# A nanobody against a helical face of ClpS

The binder covers a mostly helical surface of ClpS, the bacterial adapter protein of the ATP-dependent Clp protease. One helix presents leucine and alanine side chains among histidines and charged residues, and a neighboring helix extends the site. All binding outcomes here are predictions drawn from computed models of the complex, with nothing measured.

Target sequence: MGGMHTEFEESLEELLGEEHEKDHPPLYKVLLHNDDYTTMDFVVEVLVAIFHKTLEEATDIMLSVHRKGVGLCGVYPHEIAESKVEAVTLHARAHGFPLRTTMEKES

Starting nanobody: QLQLVESGGGLVQAGGSLRLSCTASGSYNIIGWFRQGPGKEREFVAVIRWSDGRTYYVDSVKGRFTISRDNAKNTLYLQMNSLKSEDTAVYYCAALRYELGGVKMYWGKGTRVTVSS

Predicted starting complex, target first:
């Protein structure tokens, strides 16, 4: 009664679960890291101009960078996250700041 | 949109020099160079700001590389001296332009530099 029906249901769940995981593109967190030279105002500017945060959101993230050493700028597909990291780097270096931006896979 | 075309890559012996060029089809706010070595992530090299000419270099190239530009030709240069094997990479021109939707980044297709011992 339960044996064959249960095994069929388990096989379907495994297939659907595997298919569901393959359809979920990986996302990446983009993080800003604190340093002793990059000004708080510049961090807010980056968050507004590159990550499209409101002034209030950017201020909250900047305070996280200052107080906790790291701030989450957003979560994006790999190519967009990589583009954001590179844009922040080029922008910061052009203004003389060593601001460190990284990306890591969202778990 | 903005197009960036690099040239000047090639094969050079360690200790030698090369000058890379990047010609832009229009205006930008910030322009510079990234590079990607074999099996490595693309990394920042140097940048110059249009408005005041301020420059910045990654530490590994300071004193050896010089970024400059010719405004009349809308062309960016990277003079690379005292080349080392670790400078072997595809070099990419990249620009930031301030647009209504925010800051947009543009890339060239790259030019290959090989430094042989």
């Amino acid at each position: 009664m339960g044996g064959m029906h249960t095994e069929f249901e388990e096989s379907l769940e495994e297939l659907l679960g595997e298919e569901h995981e393959k359809d979920h593109p990986p996302l990446y967190k983009v993080l800003l890291h604190n340093d002793d030279y990059t000004t708080m105002d510049f961090v807010v500017e980056v968050l507004v101009a590159i990550f499209h945060k409101t002034l209030e959101e950017a201020t909250d993230i900047m305070l996280s960078v200052h107080r906790k050493g790291v701030g989450l700028c957003g979560v994006y597909p790999h190519e967009i996250a990589e583009s954001k990291v590179e844009a922040v780097t080029l922008h910061a270096r052009a203004h003389g700041f060593p601001l460190r931006t990284t990306m890591e896979k969202e778990s | 949109q903005l197009q960036l075309v690099e040239s000047g890559g090639g094969l050079v012996q360690a200790g030698g020099s090369l000058r890379l060029s990047c010609t832009a089809s229009g205006s930008y706010n910030i322009i510079g160079w990234f590079r990607q070595g074999p099996g490595k992530e693309r990394e920042f090299v140097a940048v110059i700001r249009w408005s005041d000419g301020r420059t910045y270099y990654v530490d590994s190239v300071k004193g050896r590389f010089t970024i400059s530009r010719d405004n009349a030709k809308n062309t960016l240069y990277l003079q690379m001296n005292s080349l080392k094997s670790e400078d072997t990479a595809v070099y990419y021109c990249a620009a930031l332009r301030y647009e209504l939707g925010g800051v947009k980044m543009y890339w060239g297709k790259g030019t290959r530099v090989t430094v042989s011992s």

Numbering runs sequentially along each chain, without an antibody scheme. Initially, binder I30, F34, F44, V47, L96 and M105 surround target L90, while binder R42 forms a salt bridge with target E86. Each mutant is compared with the parent sequence, the best design up to that point. Substitutions always refer to the binder.

## 1. R49T

R49T is predicted to bind far more weakly. Binder R49, in CDR2, hydrogen-bonds to target H95, whereas the threonine mutant has no reliable placement on ClpS. Threonine is probably too short to reach the histidine.

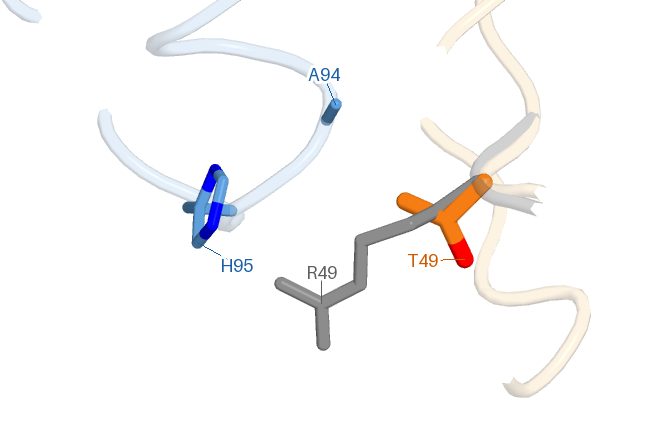
R49T laid onto the parent's pose, with the old side chain gray, the new one orange, and target A94 and H95 blue. Dashes in these pictures mark polar contacts in a single prediction; the text follows the consensus of the predictions, so the two can differ.

## 2. G101A

G101A leaves predicted binding essentially unchanged. The CDR3 glycine only grazes target H52, while alanine makes a backbone hydrogen bond to it. That bond needs no side chain and brings no evident advantage, so glycine stays.

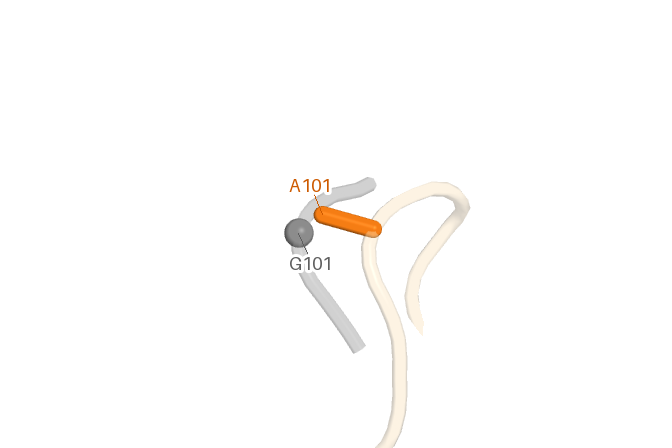
G101A, with no target residue near enough to be drawn.

## 3. R54D/L96Q

R54D/L96Q brings a large predicted loss. Binder R54 has no steady partner, but L96, in CDR3, rests against target A87, L90 and H91. The mutant's position is uncertain. Burying a polar amide could be costly, although the charge reversal at binder position 54 may also contribute.

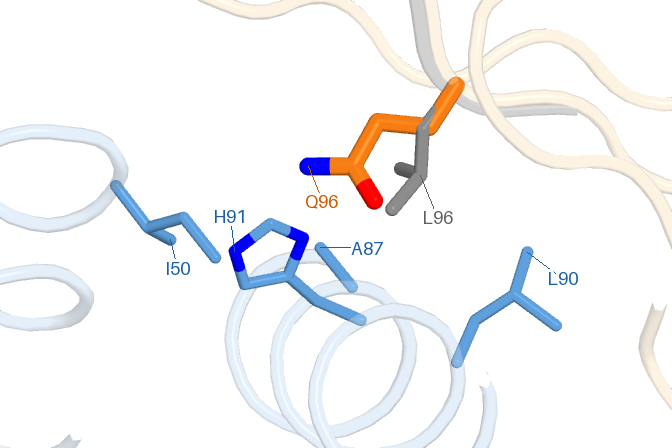
L96Q laid onto the parent's pose, with target I50, A87, L90 and H91.

## 4. V103L/M105L

V103L/M105L is predicted to bind more tightly and becomes the parent sequence. In CDR3, L103 keeps valine's backbone hydrogen bond with target A49 and its packing against target A49 and I50, and the longer side chain also reaches target H91. Binder L105 retains methionine's contacts with target E86 and A87 but gives up L90.

Elsewhere, binder Y98 gains a hydrogen bond to target E45, and binder Y56 loses contact with target G96. Better filling between the helices may explain the gain, but neither substitution can be credited alone.

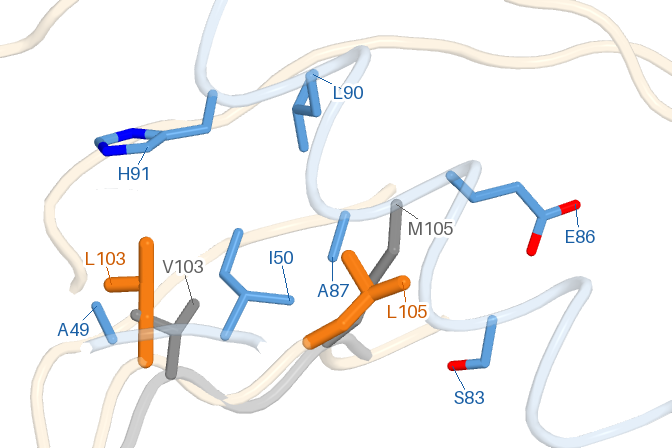
V103L/M105L with target A49, I50, E86, A87, L90 and H91.

## 5. R49I

With R49I, predicted binding falls steeply. The parent's arginine lies against target H95, and the mutant finds no convincing pose. Like threonine, isoleucine branches near the backbone, and its greater hydrophobicity apparently cannot replace arginine's reach and polar tip.

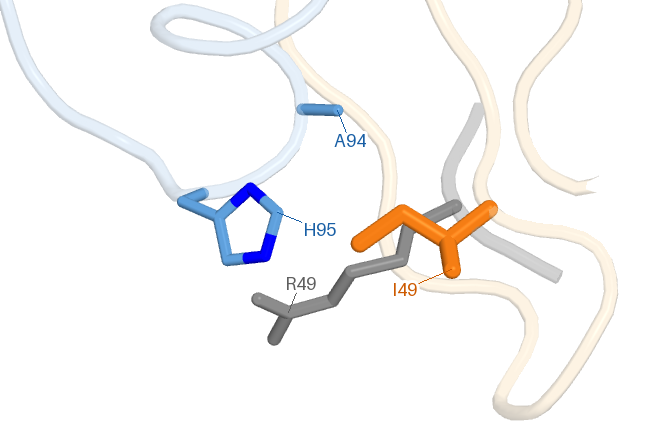
R49I beside target A94 and H95.

## 6. G32P/A95I

G32P/A95I is predicted to bind much more weakly. Both small binder residues only brush target L90, and their replacements leave the complex poorly defined. Proline may distort the strand after CDR1, or isoleucine may crowd the base of CDR3.

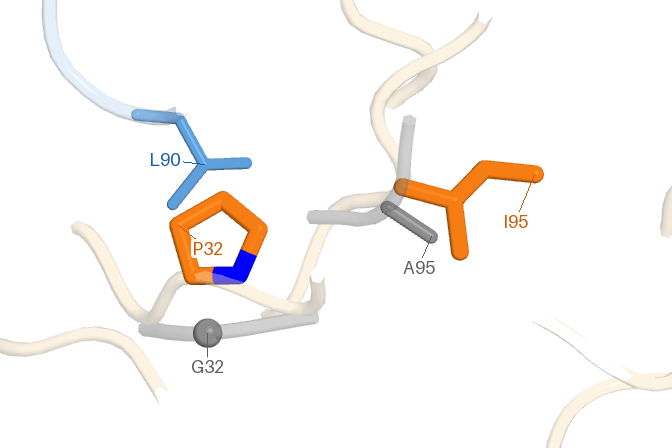
G32P/A95I laid onto the parent's pose, near target L90.

## 7. V47M/L103V

A large predicted loss follows V47M/L103V. In the parent, binder V47 contacts target L90, R93 and A94, while binder L103 spans the helices. The mutant has no dependable pose. Since the starting design docks with valine at 103, suspicion falls on the longer methionine, though its effect is not isolated.

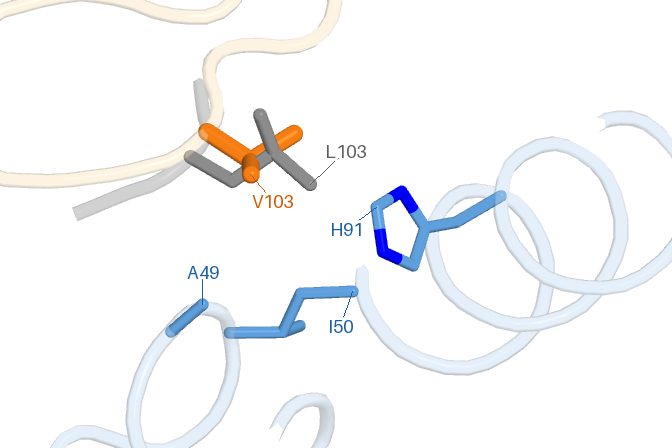
L103V with target A49, I50 and H91.

## 8. L96M

L96M is predicted to bind more weakly. Methionine touches target A87, L90 and H91 just as leucine does, so the contacts do not explain the loss. Branched leucine may fit more closely, or give up less flexibility on burial.

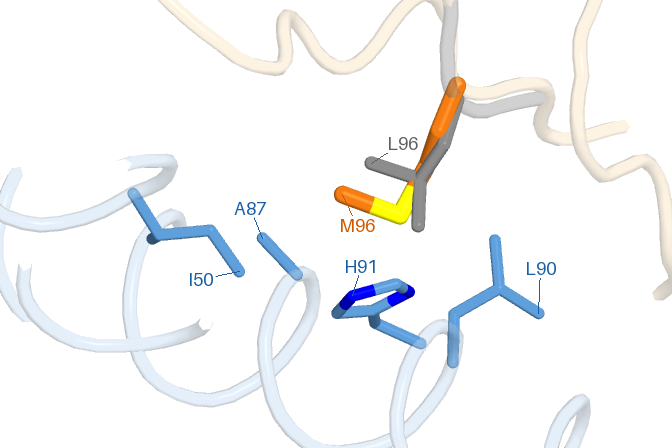
L96M among target I50, A87, L90 and H91.

## 9. R49I/R54I

For R49I/R54I, the predicted loss is large. Binder R49 normally leans on target H95, while binder R54 has no persistent contact. The mutant cannot be placed with confidence. R49I alone behaves similarly, so it probably suffices to explain this result.

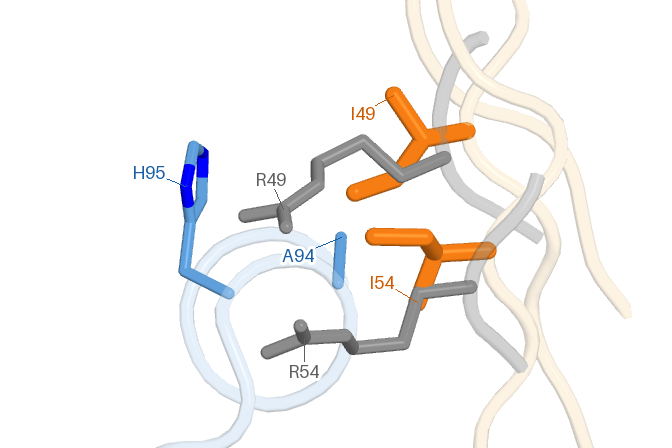
R49I/R54I with target A94 and H95.

## 10. Y28P

Y28P yields a predicted gain and joins V103L/M105L in the parent sequence. Neither tyrosine nor proline at this CDR1 position steadily touches ClpS, although binder L105 now contacts target S83. Proline restricts the backbone and may hold the loop in a favorable shape, but the contacts offer no direct explanation.

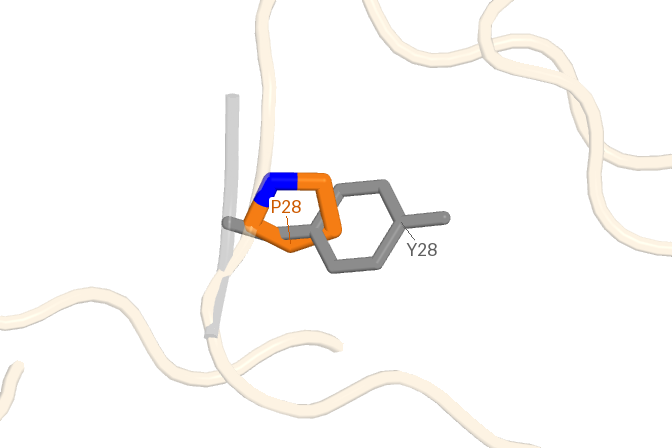
Y28P, with no target residue close enough to appear.

## 11. V47I/R54L

V47I/R54L is predicted to bind far more weakly. Binder V47 sits against target L90, R93 and A94, and binder R54 now skims target A94, H95 and G96. No clear arrangement emerges for the mutant. As with methionine, extra bulk at 47 may crowd the helix, but R54L could share responsibility.

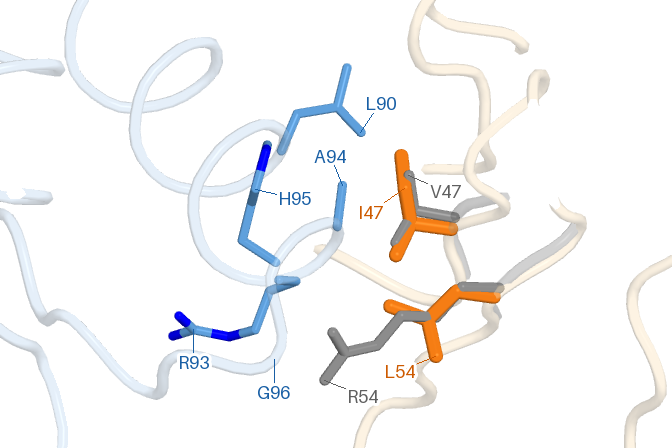
V47I/R54L with target L90, R93, A94, H95 and G96.

## 12. G32L

G32L causes a large predicted loss. The glycine makes only glancing contact with target L90, and the leucine mutant lacks a settled pose. The absence of a side chain here probably leaves room for the target's own leucine, which would also fit the result with G32P/A95I.

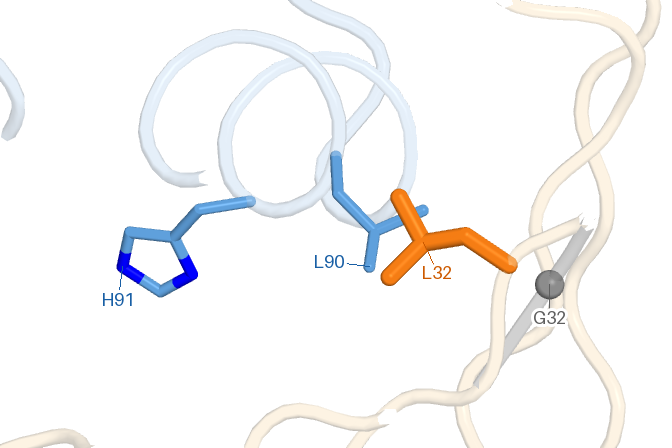
G32L laid onto the parent's pose, beside target L90 and H91.

## 13. I30Y/Y98N

I30Y/Y98N is predicted to bind much more weakly. In CDR1, Y30 keeps isoleucine's contacts with target H91 and A94, but trades target L90 for packing and a hydrogen bond with target H95. In CDR3, the shorter N98 loses tyrosine's hydrogen bond to target E45 and has no steady partner. The new bond apparently cannot offset these losses, whose separate costs are unknown.

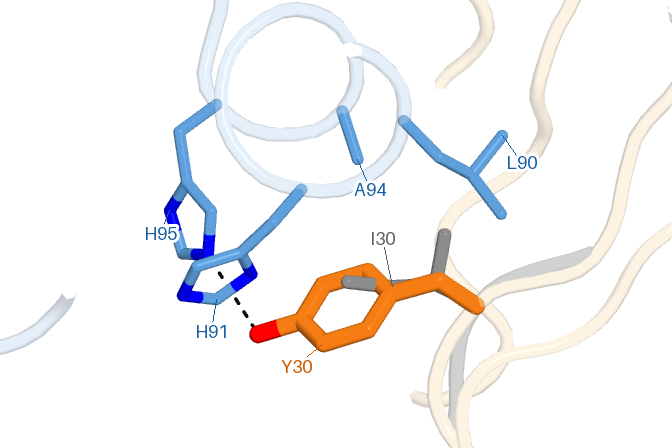
I30Y with target L90, H91, A94 and H95.

## 14. L96R

L96R sharply weakens predicted binding. Leucine lies against target A87, L90 and H91, whereas arginine leaves no trustworthy model of the complex. A long, charged side chain likely suits neither the size nor the largely nonpolar character of this patch.

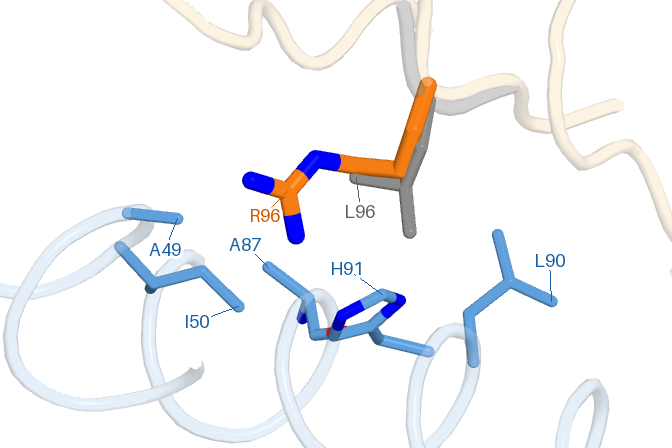
L96R laid onto the parent's pose, with target A49, I50, A87, L90 and H91.

## 15. R49N/L105Q

R49N/L105Q gives a large predicted loss. Binder R49 both packs against and hydrogen-bonds to target H95, and binder L105 contacts target S83 and A87. The mutant's docking is unresolved. Asparagine may fall short of the histidine, and glutamine may be too polar beside the alanine.

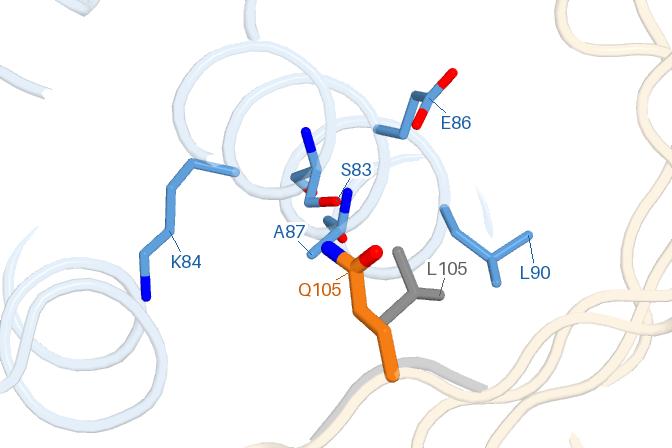
L105Q laid onto the parent's pose, with target S83, K84, E86, A87 and L90.

## 16. L103V/L105M

L103V/L105M, which restores the starting residues at both positions, is predicted to bind more weakly. Valine keeps the backbone hydrogen bond with target A49 but loses the packing against target A49, I50 and H91. Methionine contacts target E86, A87 and L90 in place of S83 and A87. Binder Y98 exchanges its hydrogen bond to target E45 for contact with target H91, suggesting that the leucine pair helps position CDR3. Both leucines stay.

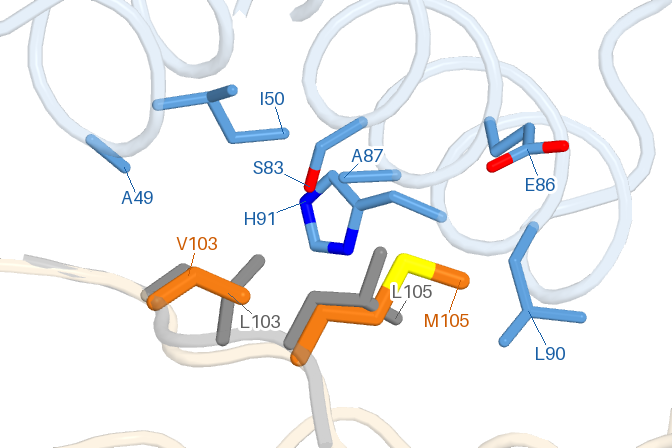
L103V/L105M with target A49, I50, S83, E86, A87, L90 and H91.

## What the predictions favor at this site

The best design carries Y28P/V103L/M105L. Its interface is modeled with confidence, and it is predicted to bind far more tightly than the starting nanobody.

Final sequence: QLQLVESGGGLVQAGGSLRLSCTASGSPNIIGWFRQGPGKEREFVAVIRWSDGRTYYVDSVKGRFTISRDNAKNTLYLQMNSLKSEDTAVYYCAALRYELGGLKLYWGKGTRVTVSS

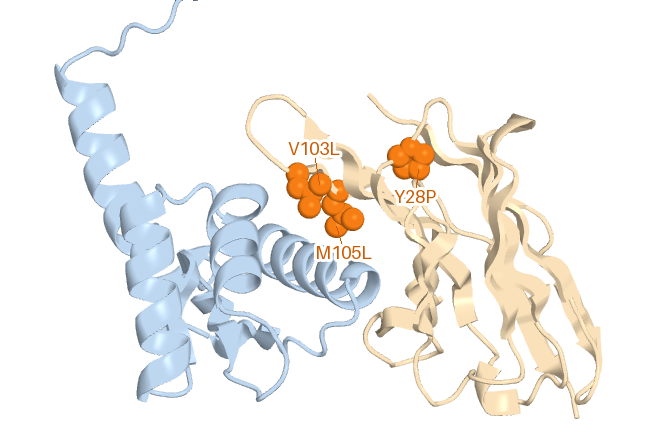
The final complex, with ClpS pale blue, the binder pale orange, and side chains that differ from the start as orange spheres.

The predictions favor a closely fitted nonpolar surface around target L90, built from binder I30, F34, F44, V47 and L96, with G32 apparently leaving room. In CDR3 they favor leucines together at 103 and 105, and in CDR1, proline over tyrosine at 28. Polar contacts complete the interface: binder R49 with target H95, binder R42 with target E86, binder Y98 with target E45, and the CDR3 backbone with target A49 and H52.

The clearest things to avoid in the binder are shorter residues in place of R49, bulk at 32, and methionine or arginine in place of L96. Larger residues at 47 and polar amides at 96 or 105 also look unfavorable, though that evidence comes only from paired substitutions.